Antibody Fv variants against a DUF504 domain-containing protein

The target was a DUF504 domain-containing protein from Flavobacteriia: MSEISKVVKTQSVHDSVYDRAELVEKELIPAMKFPVEEVLLTEEERKQRARKIHRATSLGNLEKHKVHIVFEDNNGLKKTSTTIWAQTEKKIVLKGGNSIPVHRIWEVVI

The starting Fv, numbered sequentially along its heavy (H:) and light (L:) chains, was: VH: EVTLKESGPALVKPTQTLTLTCTFSGFNLKGGPQAIGWIRQPPGKALEWLANIRAIGIKSYNPSLKNRLTISKDTSKNQVVLTMTNMDPVDTATYYCARVTAKGFAVWGQGTMVTVSS VL: DIQMTQSPSSLSASVGDRVTITCLASEDISSALAWYQQKPGKAPKLLIYAADSLESGVPSRFSGSGSGTDYTLTISSLQPEDFATYYCQQFERYPFTFGGGTKVEIK

The predicted pose of the binder on its target:
Amino acid sequence: MSEISKVVKTQSVHDSVYDRAELVEKELIPAMKFPVEEVLLTEEERKQRARKIHRATSLGNLEKHKVHIVFEDNNGLKKTSTTIWAQTEKKIVLKGGNSIPVHRIWEVVI
Amino acid sequence: EVTLKESGPALVKPTQTLTLTCTFSGFNLKGGPQAIGWIRQPPGKALEWLANIRAIGIKSYNPSLKNRLTISKDTSKNQVVLTMTNMDPVDTATYYCARVTAKGFAVWGQGTMVTVSS
Amino acid sequence: DIQMTQSPSSLSASVGDRVTITCLASEDISSALAWYQQKPGKAPKLLIYAADSLESGVPSRFSGSGSGTDYTLTISSLQPEDFATYYCQQFERYPFTFGGGTKVEIK
Repeated sequence: MSEISKVVKTQSVHDSVYDRAELVEKELIPAMKFPVEEVLLTEEERKQRARKIHRATSLGNLEKHKVHIVFEDNNGLKKTSTTIWAQTEKKIVLKGGNSIPVHRIWEVVI
Repeated sequence: EVTLKESGPALVKPTQTLTLTCTFSGFNLKGGPQAIGWIRQPPGKALEWLANIRAIGIKSYNPSLKNRLTISKDTSKNQVVLTMTNMDPVDTATYYCARVTAKGFAVWGQGTMVTVSS
Repeated sequence: DIQMTQSPSSLSASVGDRVTITCLASEDISSALAWYQQKPGKAPKLLIYAADSLESGVPSRFSGSGSGTDYTLTISSLQPEDFATYYCQQFERYPFTFGGGTKVEIK
């Protein structure tokens, strides 16, 4: 697989935080606690996350397109499937009004 | 209260494989943004990044050395292991492990000197 | 790979002097830059992260500035304990790369 030549990839078979994450319903998110620490180490990763959130928000607003959001609360990696309604500098707002802090988002899968 | 300590051989012969262990305390690698990195410094020269491993198991290697490096972790022992194959005298350096965060290499071990000589 | 060019390679200054060290990145690193201090025989110590943010416990005479490709570490009033080598390092993307270092000597 071409993953072996990529910048900063894990073992080629283990690169999916998506697969490690526990699927949860978005309605459980308000009860979660989010640490202040940023989960992504490089600025490039954070920039790519920002671009994915922007695209997902546009698709959600235009087409009600669902995405998978991989994020981490104080208990571990989780994922949810929903529409992103809006983005502020610090958080995304999901269908139904719940929010996830951007600095806790590992990945947005469109 | 975060501490890291490197251990391994002080002397390695050319072509041999170097194995270094970083033992740390004050944090764990079970989850979250935590990572351990390895950096080396030849005597009197600049720092060179070698590899990182994140708590979630993502590994990153310096591409100039990628075919020679393997990084792994044992979260139950609070240890990270770096293996570097086909050692050469130019690999003589002090090897550091460090806690990596979004700020950078936040806390460093004291370093271990590895000499590669026949 | 992002090359980090650090200047000067060495300098001598008196206690109380203002010292400026520069670090040039070969491409825009969006302020993803750290500064380290390394005293002889010791491990590096993080001073500045995100180009201008002072790490906890670092004296306020240290400051960082810059953006894009051009970054500066300043010591506003050099103290005897600031004799060390200083390194910049980019965290924009892998591979992480360091500057060549600046050795600061006290006259």

All structures and outcomes here were computed predictions, and none was checked by experiment.

The first candidate combined H:G32Y in CDR-H1 with H:I58N in CDR-H2, and the pair was predicted to spare affinity. H:Tyr32 only grazed the target's Glu72, losing the backbone hydrogen bond that glycine had made. H:Asn58 traded faint contact with the target's His14 and Trp106 for a hydrogen bond to its Val13 backbone. Loss and gain may have cancelled, and the starting design remained the baseline.

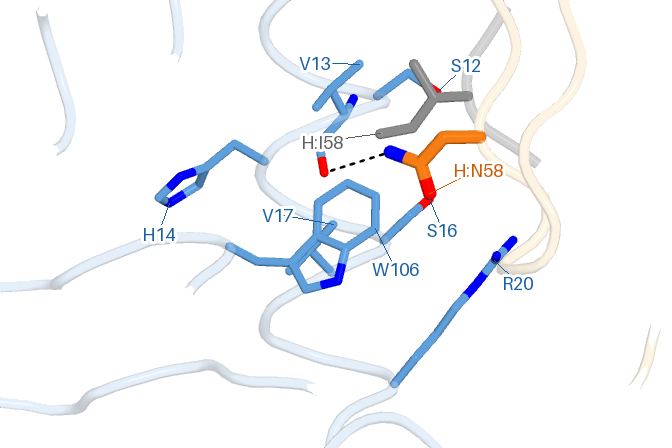
H:I58N near the target's Val13, His14 and Trp106, with the old side chain gray, the new one orange and target residues blue. Here and below, any dashes link polar atoms that lie close in one sampled model; the text goes by what most predictions agree on, which may be fewer bonds.

In CDR-L3, L:R93Q made the modelled binder stick less tightly. Glutamine rested against the target's Glu44 as arginine had, but the pose shifted and H:Ile58 met the target's Val17. Removing a positive charge beside an acidic residue was a plausible cause, and the swap was dropped.

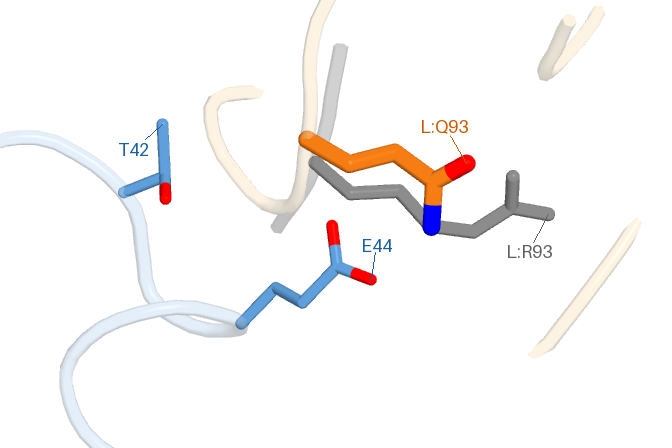
L:R93Q beside the target's Thr42 and Glu44.

For the neighboring L:E92Y variant, predicted affinity held steady. Tyrosine gave up the salt bridge to the target's Lys47, but kept the main-chain hydrogen bonds to its Glu43 and Glu44 and lay against both. The salt bridge therefore seemed replaceable, perhaps by the added packing. The baseline did not change.

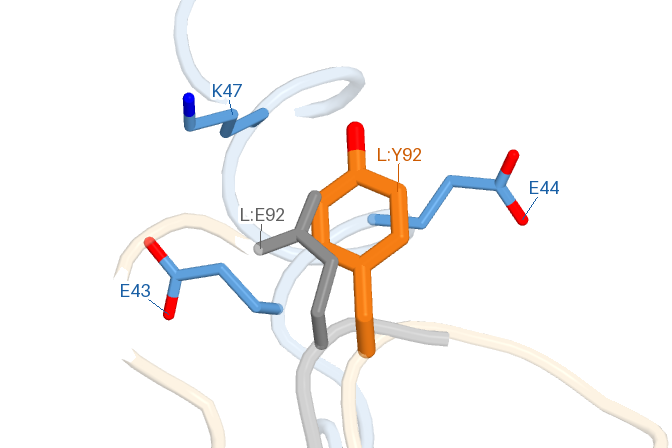
L:E92Y with the target's Glu43, Glu44 and Lys47.

With H:I58G, the Fv was expected to bind about the same. Isoleucine had only brushed the target's His14 and Trp106, and glycine just reached its Asp15, so there was apparently little to lose. Nearby, H:Ile56 lost its backbone hydrogen bond to the target's Arg20 and gained contact with its Leu77. The swap was not kept.

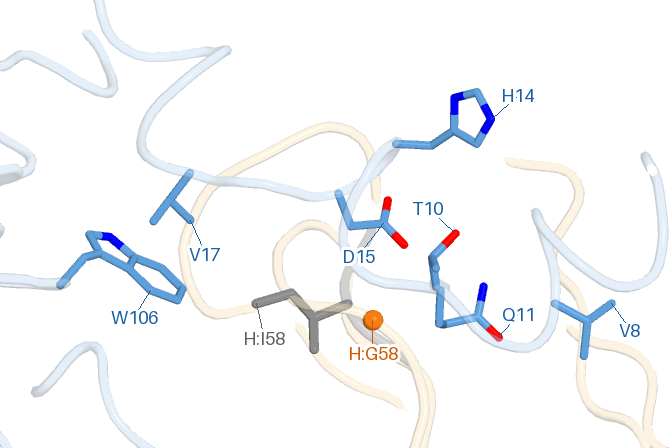
H:I58G near the target's His14, Asp15 and Trp106.

The L:A32K swap in CDR-L1 severely compromised predicted affinity. Alanine had sat against Glu43 in a target helix. Lysine formed a salt bridge with that glutamate, but also came close to the target's positively charged Arg46. The pose moved, and the heavy chain lost the H:Gly32 hydrogen bond to target Glu72, the H:Arg54 salt bridge to target Glu45 and the H:Ala102 contact with target Glu38. Added bulk, repulsion or both probably outweighed the new ion pair, and alanine stayed.

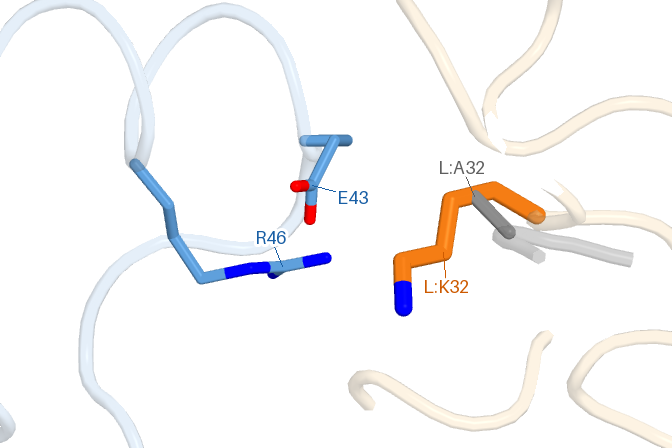
L:A32K with the target's Glu43 and Arg46.

L:R93N was predicted to make the binder hold the target less tightly. Asparagine still touched the target's Glu44, but the acidic L:Glu92 now lay close to that same residue. Since both neutral amides fared worse here, arginine may have helped by offsetting the surrounding negative charge. It was retained.

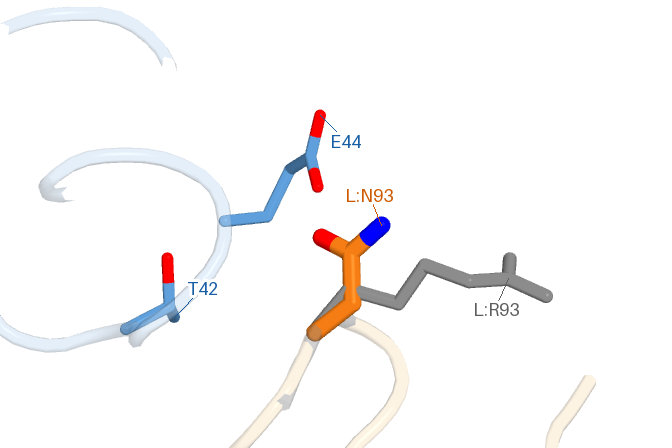
L:R93N beside the target's Thr42 and Glu44.

For the L:Y94I variant, also in CDR-L3, computed affinity declined. Tyrosine had leaned on Thr42 in a target loop, whereas isoleucine found no lasting contact. The shorter, branched side chain probably could not match the ring's reach, and the candidate was set aside.

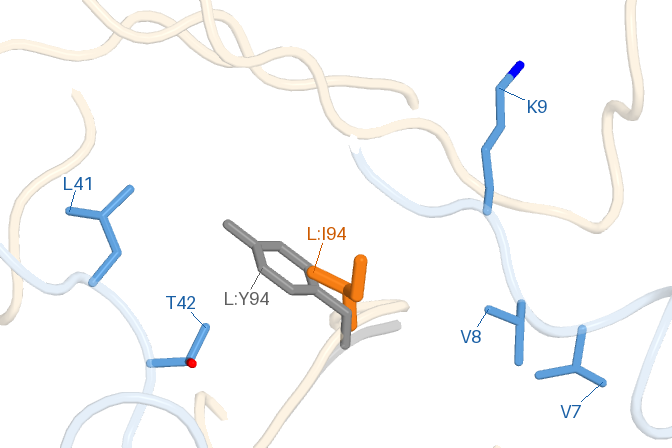
L:Y94I near the target's Lys9, Leu41 and Thr42.

The next candidate, L:E92K, bound worse in the prediction. Its main-chain hydrogen bonds to the target's Glu43 and Glu44 survived, but the salt bridge to target Lys47 became a meeting of two positive charges. Tyrosine had lost that bridge without penalty, so repulsion was the likelier explanation. The baseline kept glutamate.

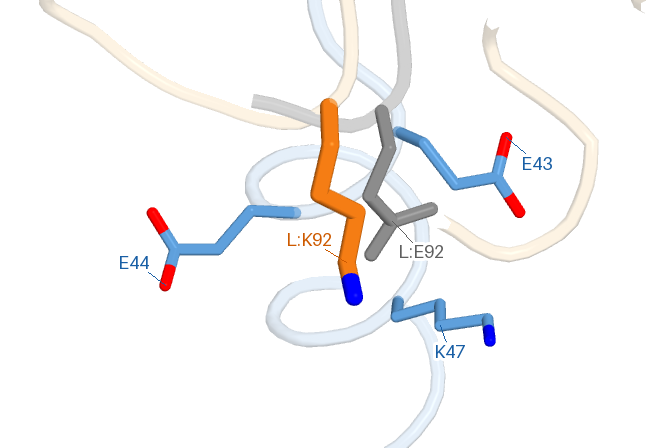
L:E92K with the target's Glu43, Glu44 and Lys47.

The H:I58D swap left predicted affinity essentially intact. Aspartate made no stable contact where isoleucine had skimmed the target's His14 and Trp106. As with glycine, this suggested that the side chain contributed little in this baseline, and the swap was not carried forward.

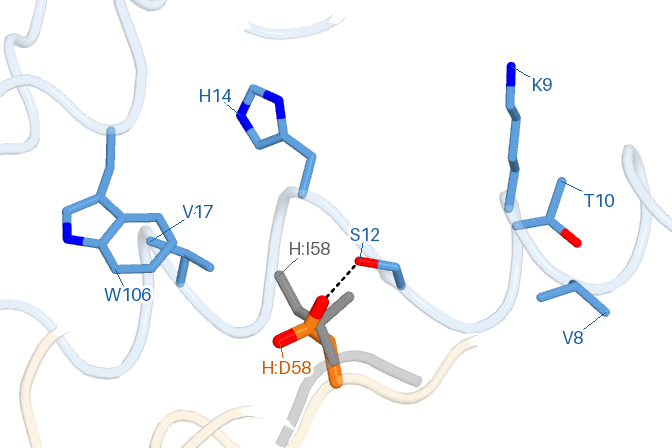
H:I58D near the target's His14, Val17 and Trp106.

H:G57T, in the same loop, left the modelled binder sticking much as before. Glycine had hardly reached the target's Gln11 and Arg20, while threonine both packed against Arg20 and hydrogen-bonded to it. However, H:Ile56 lost its own backbone bond to that arginine and its contact with target Trp106. This looked like an even exchange, and the baseline stood.

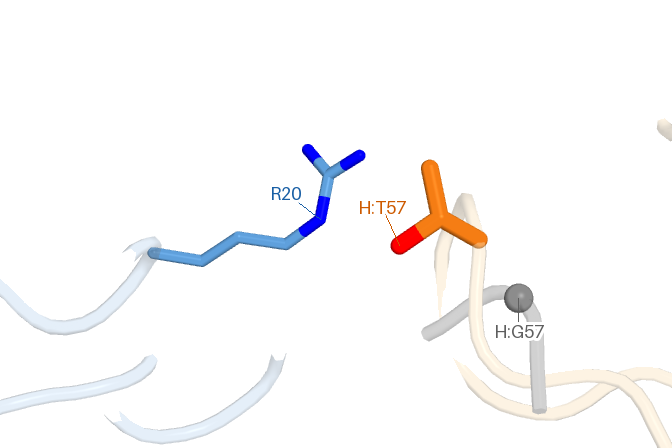
H:G57T beside the target's Arg20.

For the H:P33S variant in CDR-H1, predicted affinity improved. Proline had rested on the target's Glu37 and Val39. Serine kept the valine contact and made a backbone hydrogen bond to Glu72, on a target strand. Proline has no backbone NH to donate, so freeing that group was a likely source of the gain. This candidate became the baseline.

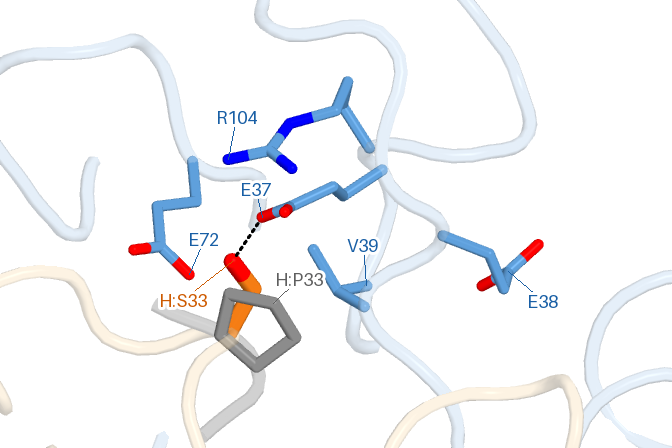
H:P33S with the target's Glu37, Val39 and Glu72.

With L:F91S added in CDR-L3, the Fv was expected to bind better. Phenylalanine and serine made the same main-chain hydrogen bond with the target's Glu43, so the contacts did not explain the difference. The swap joined H:P33S in the baseline.

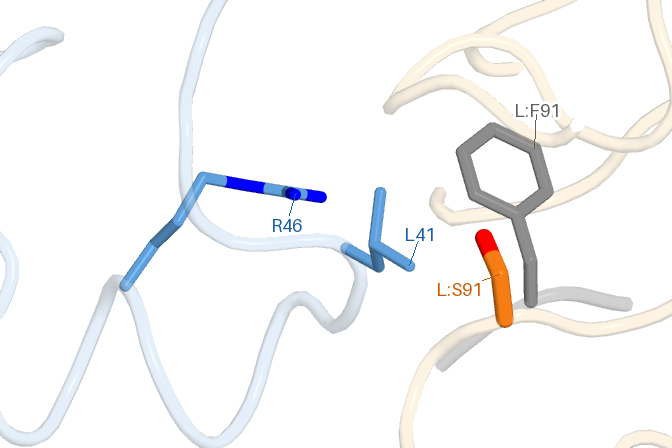
L:F91S near the target's Leu41 and Arg46.

The H:R54Y swap in CDR-H2 compromised computed affinity. In this baseline, arginine lay against the target's Leu41 and Trp106 and hydrogen-bonded to its Val39 backbone. Tyrosine preserved the packing but not the bond. H:Ile58 also lost its packing with target Trp106, as did L:Glu92 with target Glu43. The site appeared to suit a long, flexible hydrogen-bond donor, and arginine stayed.

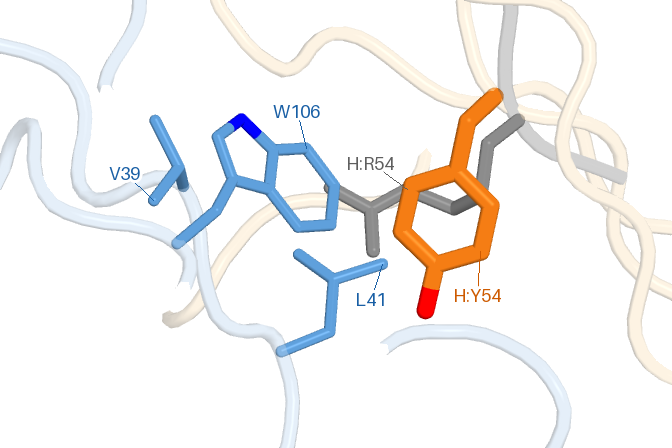
H:R54Y with the target's Val39, Leu41 and Trp106.

In CDR-H3, H:A102S was predicted to leave the binder holding about as tightly as before. Both side chains touched Glu38 in a target loop, and the hydroxyl added no hydrogen bond to the target. Contact between H:Ile58 and target Trp106 disappeared with no evident cost. The baseline kept alanine.

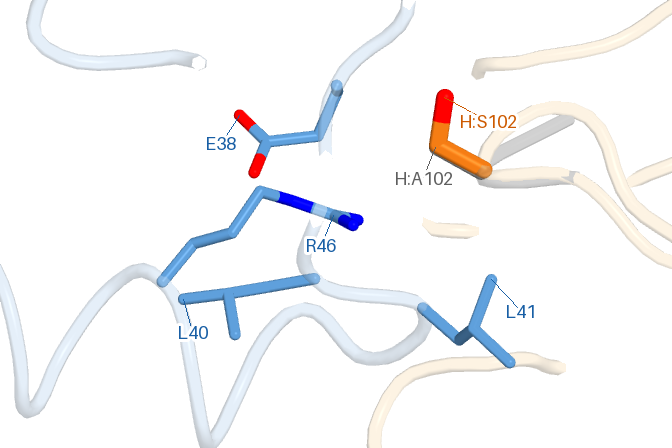
H:A102S near the target's Glu38, Leu40 and Leu41.

For the H:V100A variant, also in CDR-H3, modelled affinity held steady. Valine had packed against the target's Leu41, which alanine scarcely reached. That hydrophobic contact seemed to matter little by itself, and the swap was not adopted.

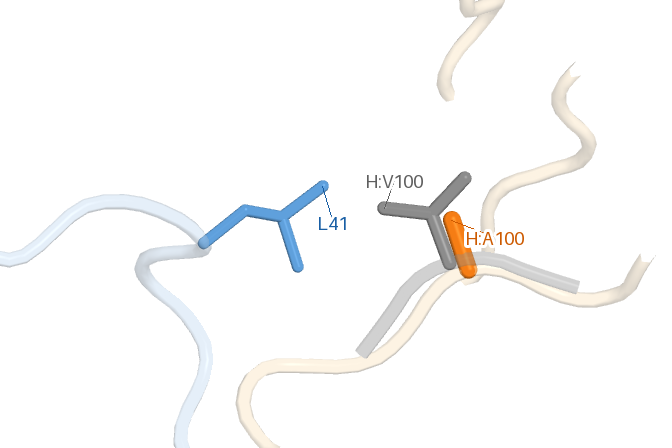
H:V100A beside the target's Leu41.

A candidate pairing H:G31L in CDR-H1 with H:A55L in CDR-H2 was predicted to bind better. Where glycine had only grazed the target's Glu72, H:Leu31 settled against its Pro35, Glu72 and Asn74. H:Lys30 gained packing and a hydrogen bond with target Asn75, and H:Ser33 added a side-chain bond to target Glu72. In exchange, H:Ile56 lost contact with target Trp106, and H:Arg99 lost a salt bridge to target Glu37.

Neither H:Ala55 nor H:Leu55 touched the target consistently. The contacts thus pointed to a closer fit of CDR-H1, although neither swap was tested alone and neither could be given the credit. Both entered the baseline.

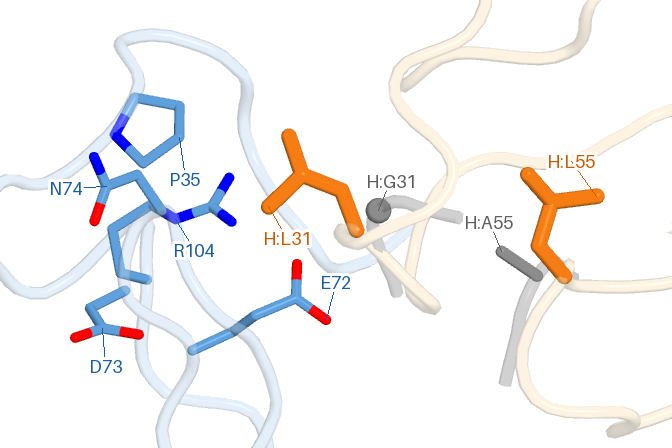
The H:G31L and H:A55L candidate, with the target's Pro35, Glu72 and Asn74.

The H:S33F swap spared predicted affinity. Phenylalanine lost serine's side-chain hydrogen bond to the target's Glu72 but kept the backbone one, and its packing spread from the target's Val39 and Trp106 to include Glu37, Glu72 and Arg104. Similar outcomes from such different side chains fitted the idea that the backbone bond mattered most, though the extra packing may also have compensated for the hydroxyl. Serine was retained.

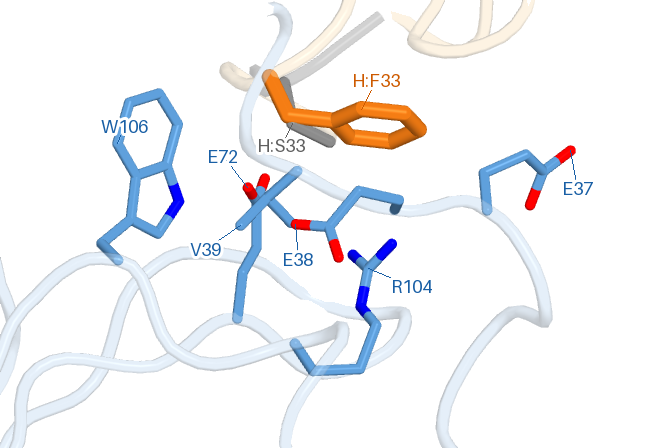
H:S33F among the target's Glu37, Val39, Glu72, Arg104 and Trp106.

The best design carried H:G31L, H:P33S, H:A55L and L:F91S, and was predicted to bind far better than the start, with a confidently modelled interface: VH: EVTLKESGPALVKPTQTLTLTCTFSGFNLKLGSQAIGWIRQPPGKALEWLANIRLIGIKSYNPSLKNRLTISKDTSKNQVVLTMTNMDPVDTATYYCARVTAKGFAVWGQGTMVTVSS VL: DIQMTQSPSSLSASVGDRVTITCLASEDISSALAWYQQKPGKAPKLLIYAADSLESGVPSRFSGSGSGTDYTLTISSLQPEDFATYYCQQSERYPFTFGGGTKVEIK

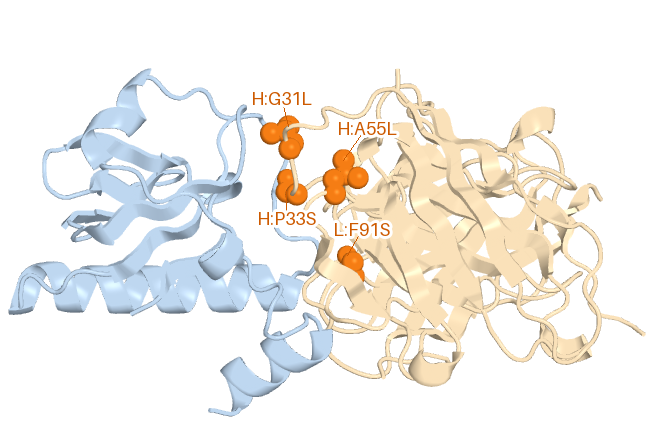
The whole final complex, with the target pale blue, the binder pale orange and side chains that differ from the start as orange spheres.

Overall, the predictions favored a binder that held two parts of this target. Around the target's Glu72, they favored backbone hydrogen bonds from H:Gly32 and H:Ser33, with phenylalanine an acceptable replacement for the serine and proline a poorer one. H:Leu31, introduced together with H:Leu55, supplied hydrophobic packing, while H:Lys30 reached target Asn75. Arginine was preferred to tyrosine at H:54, where it both packed against the target and bonded to its Val39 backbone.

Along the target's Thr42 to Lys47 stretch, the favored designs made main-chain hydrogen bonds from L:91 and L:92. The preferred side chains were serine over phenylalanine at L:91, glutamate or tyrosine at L:92, arginine over neutral amides at L:93, tyrosine over isoleucine at L:94, and a small alanine at L:32. Lysine was disfavored at L:92 and especially at L:32, near the target's Lys47 and Arg46 respectively, despite the glutamates close by. H:57, H:58, H:100 and H:102 tolerated the swaps tried but offered no predicted gain.